Q: What are the two sequences?

A: The target is a type II toxin-antitoxin system RelE/ParE family toxin from Niveispirillum: MPLVEFSQQADRDLIIIWRFIADNNKAAADALVRKLGKSARLYAQNPAMGRLSPQLGADIRCFPLGRYLIFYRPQPDGILVIRILHAARDIDAEFPHD

The starting binder is an antibody Fv, numbered sequentially along each chain: VH: QVQLQQSGAELSKPGASVKMSCKASGYTFTSNYMHWIKQRPGQGLEWIGYIEPGDGKTEYNQNFKDKATLTADKSSSTAYMELSSLTSEDSAVYYCARDGYGLDYWGQGTTLTVSS VL: DIQLTQSPSSLAVSAGDNVTMSCKSSQSLLLEYLRKNLLAWYQQKPGQSPKLLIYWASNRDSGVPDRFTGSGSGTDFTLTISRVQVEDLAIYYCHQDYSRATFGGGTKLEIK

Backbone model:
């Protein structure tokens, strides 16, 4: 029973992304959310599958979803999704350092 | 301790522009969206828009799309709002608020008075 | 845009009473895959900035007394204040961030 949890900022990221797409194509926006849920559950079962992002934190990993990167931290019972960012963003500016 | 410190009261003439600031401290400025809210005297709260400080992406209430411009300066951890073509309807208190679980921290407000 | 309708617009009660106020949304605020209602409640005391009370319909923000209770789902939401105290004199606003954010018109609470 692996858990998928979202940080407060990841929830906001996803809502903003969904609305941006849904303004022109609600079906595509809903499909993205369903794909995220599916992928996140897979990564929650196997938290080491994601690519390490050591420049963003020692234990932070990511996986792609369309034009977005899903950043997460492995947890004992699943994953915590930390941010959902467009791949062209300045990723270092979005994570706290120490 | 998260703190949002807004710039001081503004007195402006109709037709002018004003730019007010919201300086963030106590957290990483680019980790949270920043919202702006208008409150006219004796009235309710009206959402103006937000900015994502990391990349400058904004979304506006349609009523403010031609009135407000939101920007952010990552190096000073400061969000800005510029209001253009001021009228007496723009006289209000303006708040910045951080987007956490809800709008969890608010600035003290900036009072704008537009008078002839 | 999502319209939030608060009722009543004002009420006056005695200290120690229980108070219930309503916020109704023109469309569902339930984000189904997260199982969260994107509805918050804010308290604004005279001369002060608004303060977050409740997020996601029913979660109290840190430091909010447990006499403040949020409930509801979908389109119908309620804020309940048990054993109202004099310092609860304020205007209470609901707020949605499911879409472009909007606030309700507010409920003014007075203590007789």
């Amino acid at each position: 029973m692996p858990l998928v949890e979202f940080s407060q900022q990841a929830d906001r990221d996803l809502i903003i992304i969904w609305r941006f797409i849904a303004d022109n194509n609600k079906a595509a926006a809903d499909a993205l959310v369903r794909k995220l849920g599916k992928s996140a559950r897979l990564y929650a079962q196997n938290p080491a599958m994601g690519r390490l992002s050591p420049q963003l934190g020692a234990d932070i990993r990511c996986f792609p979803l369309g034009r977005y990167l899903i950043f997460y931290r492995p947890q004992p019972d699943g994953i915590l999704v930390i941010r959902i960012l467009h791949a062209a963003r300045d990723i270092d500016a979005e994570f706290p350092h120490d | 301790q998260v703190q949002l410190q807004q710039s001081g009261a503004e007195l402006s003439k109709p037709g002018a522009s004003v730019k007010m600031s919201c300086k963030a401290s106590g957290y990483t400025f680019t980790s949270n969206y920043m919202h702006w809210i208008k409150q006219r005297p004796g009235q309710g709260l009206e959402w103006i828009g937000y900015i994502e400080p990391g990349d400058g992406k904004t979304e506006y209430n349609q009523n403010f799309k031609d009135k407000a411009t939101l920007t952010a300066d990552k190096s000073s951890s400061t969000a800005y709002m510029e209001l253009s073509s001021l009228t007496s309807e723009d006289s209000a208190v303006y708040y910045c608020a951080r987007d956490g679980y809800g709008l969890d921290y608010w600035g003290q407000g900036t009072t704008l008075t537009v008078s002839s | 845009d999502i319209q939030l309708t608060q009722s009543p617009s004002s009420l006056a009660v005695s200290a120690g009473d229980n108070v219930t106020m309503s916020c109704k949304s023109s469309q569902s605020l339930l984000l189904e895959y997260l199982r969260k209602n994107l509805l918050a409640w804010y308290q604004q005391k005279p001369g002060q900035s608004p303060k977050l009370l409740i997020y996601w319909a029913s979660n109290r923000d840190s430091g909010v007394p447990d006499r403040f209770t949020g409930s509801g789902s979908g389109t119908d939401f309620t804020l309940t204040i048990s054993r109202v105290q004099v310092e609860d004199l304020a205007i209470y606003y609901c707020h949605q961030d499911y879409s472009r954010a909007t606030f309700g018109g507010g409920t003014k609470l007075e203590i007789k």

All structures and binding outcomes here are computed, not measured.

Q: Where does the antibody sit?

A: Mainly along a target helix, where it covers hydrophobic I15, I16 and W18 and pairs charges with D11, R12 and R19. CDR-H2 also reaches the target's loop residue R89.

Q: What does light-chain R100Y do?

A: It is predicted to weaken binding. The CDR-L3 arginine only grazes target R19 and D23, and the tyrosine candidate has no reliable pose. Such faint contacts leave the loss unexplained. The starting design remains the reference.

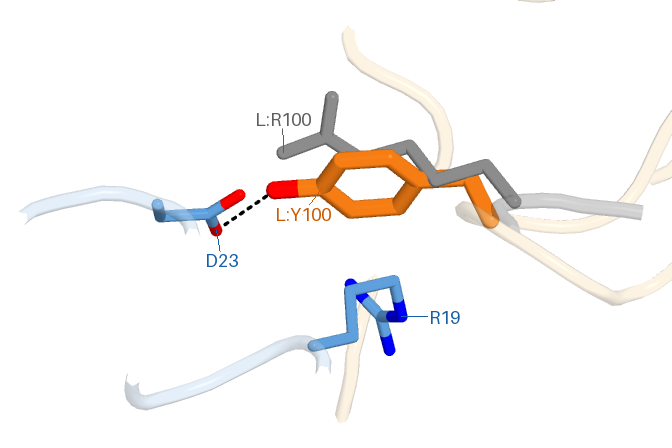
Light-chain R100Y near target R19 and D23, with the old side chain gray, the new one orange and target residues blue. In every panel, a dashed line is a polar contact in that particular model; the description keeps to bonds found in a majority of the models.

Q: And heavy-chain N32H?

A: This candidate is superior by the score and becomes the reference. In CDR-H1, asparagine brushes target Q8 and Q9, while histidine brushes R12. The benefit may be indirect: heavy-chain Y101 gains a hydrogen bond to the target's Q9 backbone, and light-chain Y55 and W56 engage target Q8.

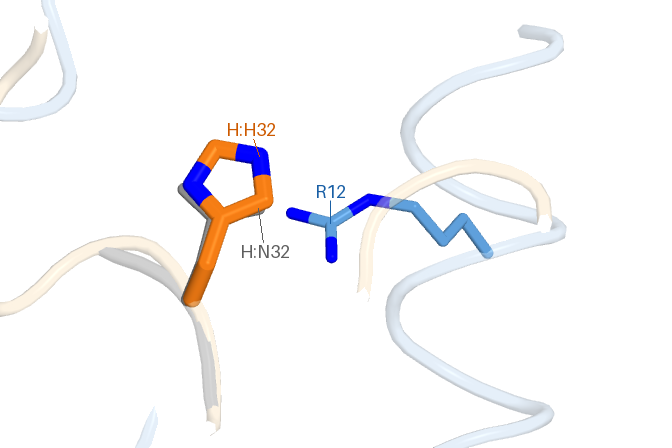
Heavy-chain N32H beside target R12, with the old binder superimposed on the new pose.

Q: What about heavy-chain Y50M?

A: Predicted binding weakens sharply, so the reference stands. The CDR-H2 tyrosine rests against target F20; methionine yields no dependable pose. A flexible chain may be a poor substitute for a rigid ring here.

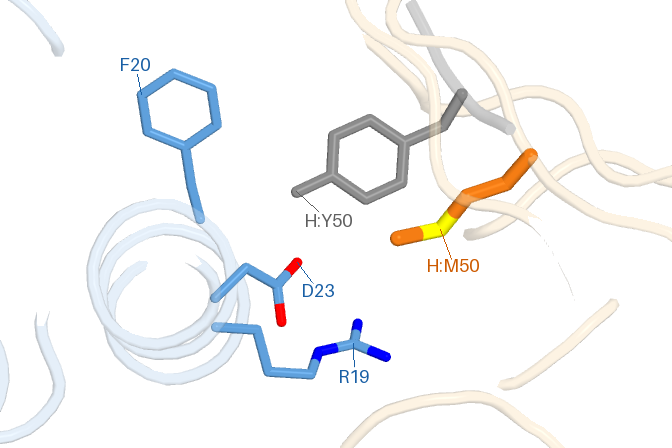
Heavy-chain Y50M near target R19, F20 and D23.

Q: How does heavy-chain G54H+K57R fare?

A: The pair is predicted to strengthen binding, and both CDR-H2 edits carry forward. Histidine lightly touches target R89, where glycine has no lasting contact. Arginine lies against target F20 as lysine does, and its flat guanidinium may suit that ring. Neither edit can be credited alone.

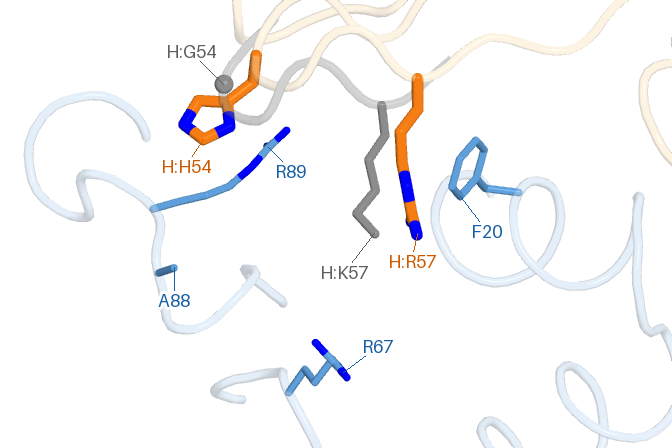
Heavy-chain G54H+K57R with target F20, R67, A88 and R89.

Q: And heavy-chain S31R+Y101E?

A: It is far inferior by the score and is dropped. S31 in CDR-H1 skims target R12 and E94, while Y101 in CDR-H3 lies against Q8 and R12 and hydrogen-bonds to Q9. The candidate has no reliable pose. Losing the ring, crowding position 31, or both could be responsible.

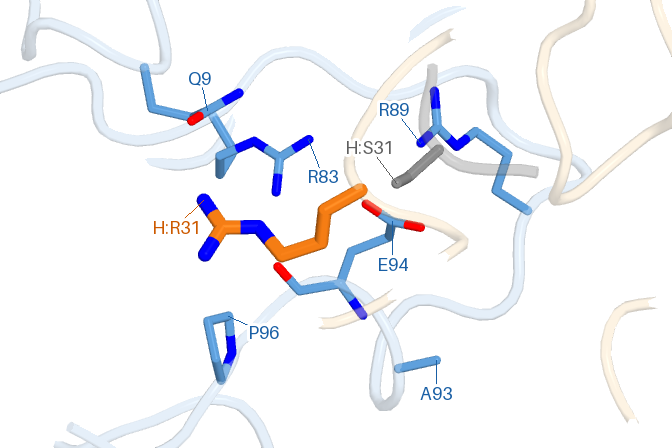
Heavy-chain S31R amid target Q9, R83, R89, A93, E94 and P96.

Q: What happens with heavy-chain S31N?

A: Binding is predicted to weaken greatly, and the reference stays. Asparagine trades serine's light contacts for a hydrogen bond to target R83, but the pose shifts. Heavy-chain R57 leaves target F20, and heavy-chain Y101 loses its hold on target R12 and the Q9 backbone. The new bond apparently cannot repay those losses.

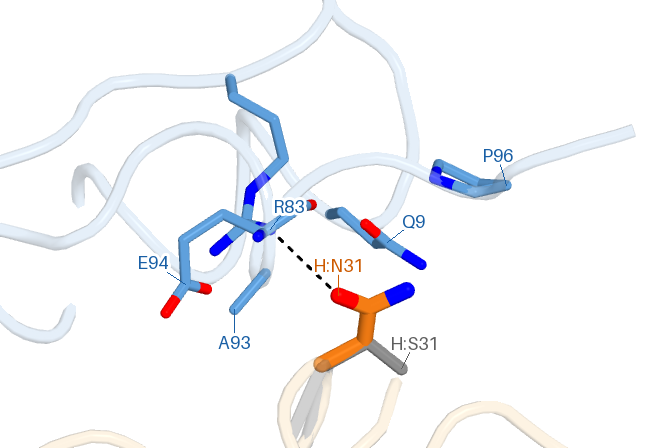
Heavy-chain S31N near target Q9, R83, A93 and E94, with the old binder overlaid on the new pose.

Q: What does light-chain Y33F do?

A: It strengthens predicted binding, giving a new reference. The CDR-L1 tyrosine contacts target F6, L14, V33 and G37; phenylalanine keeps L14 and V33. This greasy patch probably prefers a ring without a hydroxyl, which is costly to bury without a partner.

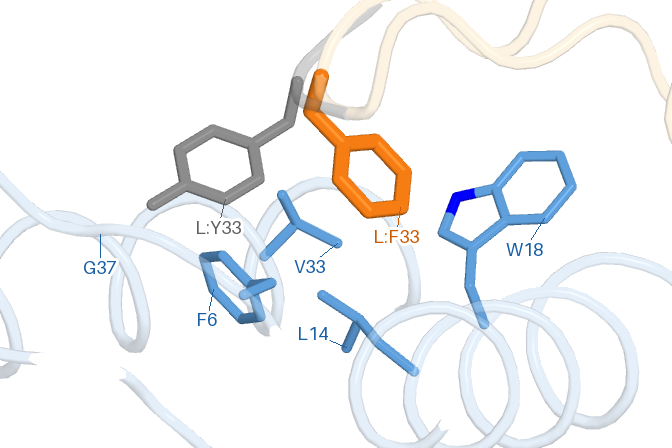
Light-chain Y33F among target F6, L14, W18, V33 and G37.

Q: And light-chain F33N+Y98L?

A: The score rates it inferior, so neither edit is kept. Asparagine retains target V33 but loses L14, while leucine in CDR-L3 still meets W18, as tyrosine does. Light-chain L31 and L34 also lose contact with target I15 and D11, respectively. Smaller side chains may cover this surface less well, though the two effects cannot be separated.

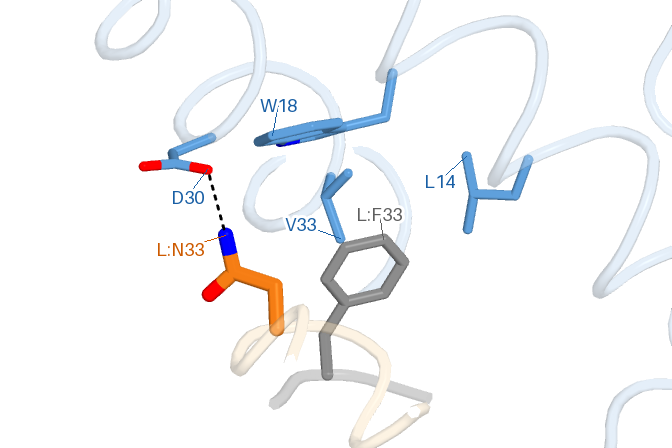
Light-chain F33N with target L14, W18, D30 and V33.

Q: What about light-chain F33L+K36Q?

A: A large weakening of binding is predicted, and the reference holds. Leucine preserves phenylalanine's contacts with target L14 and V33. Glutamine, also in CDR-L1, loses lysine's salt bridge to target D11 and its packing against I15, and the antibody sits differently. The missing charge is a plausible but unproven cause.

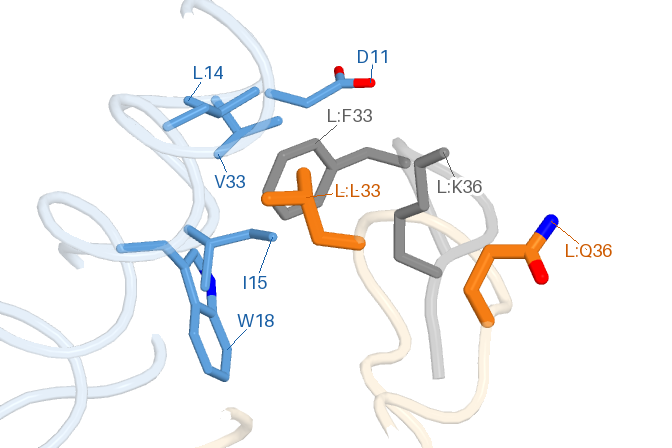
Light-chain F33L+K36Q with target D11, L14, I15, W18 and V33.

Q: How does heavy-chain E52D+D99E compare?

A: It is superior by the score and takes over as the reference. Position 52 in CDR-H2 keeps its salt bridge to target R89. Position 99 in CDR-H3 keeps its salt bridge to R19 and backbone hydrogen bond to R12. Heavy-chain S31 gains a hydrogen bond to target E94, while light-chain K36 slips off target I15. Together, the altered lengths may seat the same charges better.

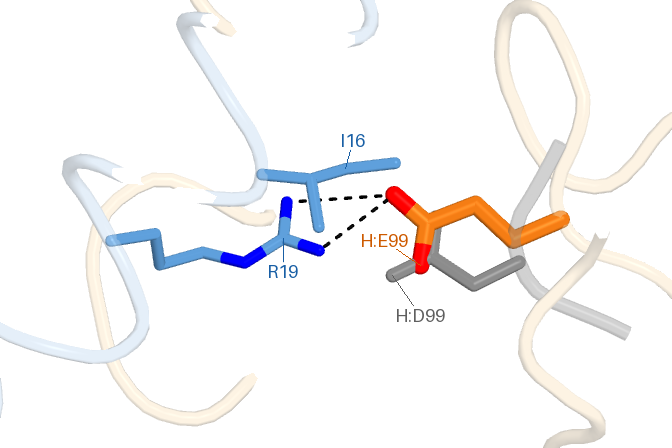
Heavy-chain D99E beside target I16 and R19.

Q: And heavy-chain S31E?

A: Predicted binding becomes much weaker, so serine stays. Its hydrogen bond to target E94 gives way to a salt bridge with R73, the pose shifts, and heavy-chain Y101 loses a hydrogen bond to target Q9. Repulsion from E94 may contribute, but the arginine and asparagine candidates suggest that size matters too.

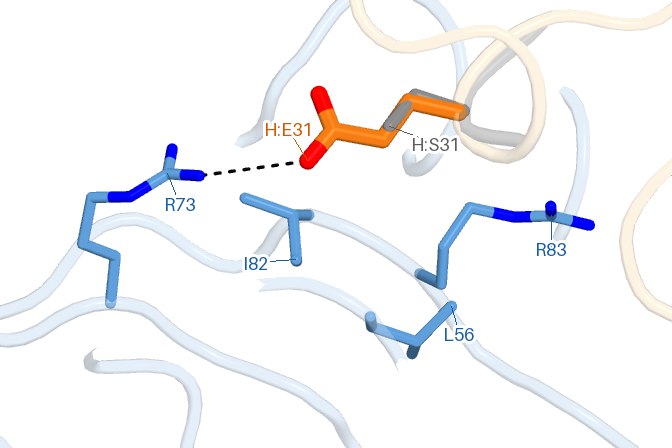
Heavy-chain S31E near target L56, R73, I82 and R83, with the old binder superimposed on the new pose.

Q: What does heavy-chain Y50I+H54N do?

A: By the score it is far inferior, and it is set aside. Isoleucine loses tyrosine's now faint contact with target F20, while asparagine lies against R89 as histidine does. Heavy-chain H32 loses a hydrogen bond to target R12. As with methionine, the ring at 50 may be missed as a structural support, but H54N could share the blame.

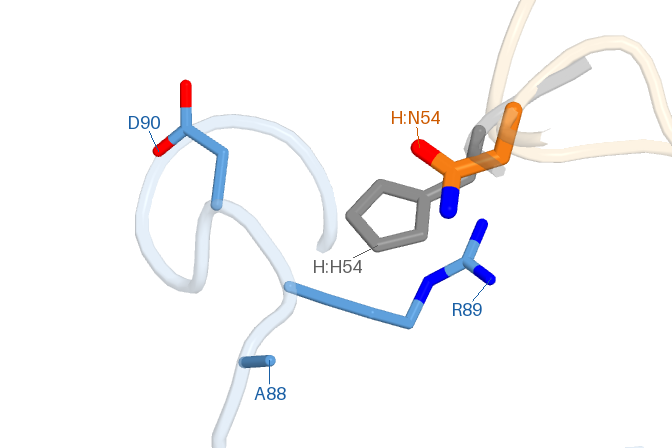
Heavy-chain H54N with target A88, R89 and D90.

Q: What about heavy-chain G100E?

A: Predicted binding is essentially unchanged, and the reference remains. Glutamate keeps this CDR-H3 glycine's backbone hydrogen bond to target R12 and adds packing against it. However, heavy-chain S31, H32 and Y101 lose hydrogen bonds to target E94, R12 and the Q9 backbone, respectively. Gains and losses seem to cancel.

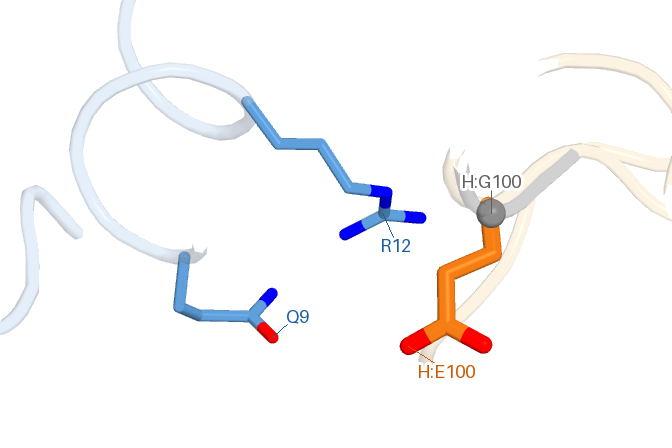
Heavy-chain G100E beside target Q9 and R12.

Q: And heavy-chain D52S with light-chain W56N?

A: The pair is predicted to weaken binding severely and is discarded. Aspartate's salt bridge to target R89 disappears, as does the CDR-L2 tryptophan's broad contact with Q8, D11, R12 and I15. Neither replacement holds a steady contact. The pose shifts, and heavy-chain S31, E99 and G100 lose hydrogen bonds. Either edit might remove an anchor.

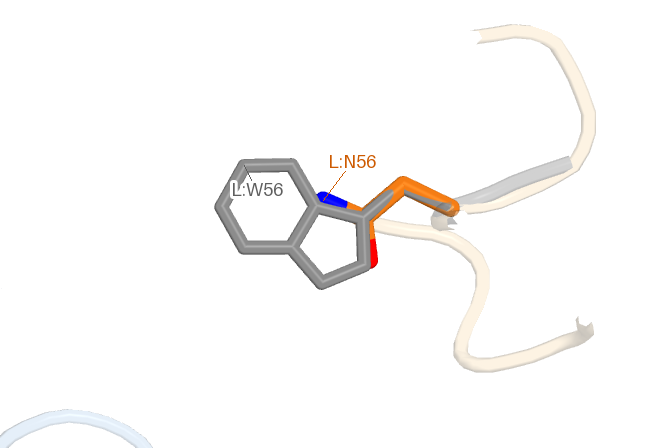
Light-chain W56N, with the old binder overlaid on the new pose and no target residue near enough to draw.

Q: How does heavy-chain E99I fare?

A: It scores as far inferior, so glutamate stays. Isoleucine leans against target R12, but the backbone hydrogen bond to R12 and the salt bridge to R19 vanish, and the pose changes. Since aspartate and glutamate both pair with R19, negative charge appears important here.

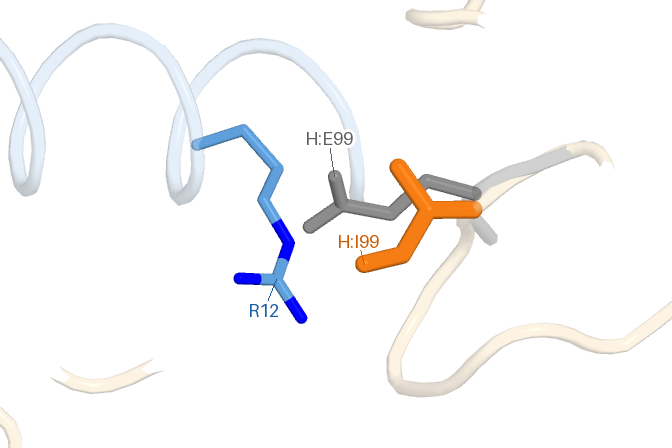
Heavy-chain E99I beside target R12, with the old binder superimposed on the new pose.

Q: Which design is best overall?

A: The one carrying heavy-chain N32H+E52D+G54H+K57R+D99E and light-chain Y33F. It is far superior to the start by the score, with a confidently predicted interface: VH: QVQLQQSGAELSKPGASVKMSCKASGYTFTSHYMHWIKQRPGQGLEWIGYIDPHDGRTEYNQNFKDKATLTADKSSSTAYMELSSLTSEDSAVYYCAREGYGLDYWGQGTTLTVSS VL: DIQLTQSPSSLAVSAGDNVTMSCKSSQSLLLEFLRKNLLAWYQQKPGQSPKLLIYWASNRDSGVPDRFTGSGSGTDFTLTISRVQVEDLAIYYCHQDYSRATFGGGTKLEIK

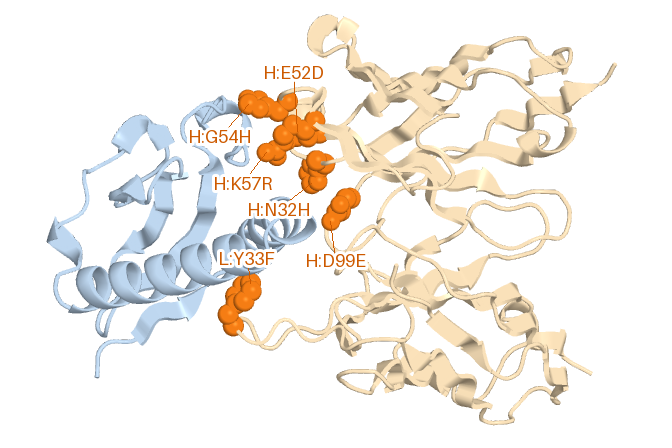
The final complex, with the target pale blue, the binder pale orange and side chains that differ from the start as orange spheres.

Q: What does this target want from a binder?

A: The predictions favor complementary charges around hydrophobic packing. Acids at heavy-chain 99 and 52 meet target R19 and R89, and light-chain K36 meets target D11. Phenylalanine at light-chain 33 covers target L14, W18 and V33, while light-chain W56 and heavy-chain Y101 lie against target Q8 and R12. On the heavy chain, they also favor a small serine at 31, histidine at 32, tyrosine at 50, and H54 together with R57. Support for positions edited only in pairs is less certain.

They disfavor enlarging heavy-chain S31, replacing light-chain R100 with tyrosine, and stripping away those rings or charges. A new hydrogen bond or salt bridge is a poor trade when it displaces the surrounding interface.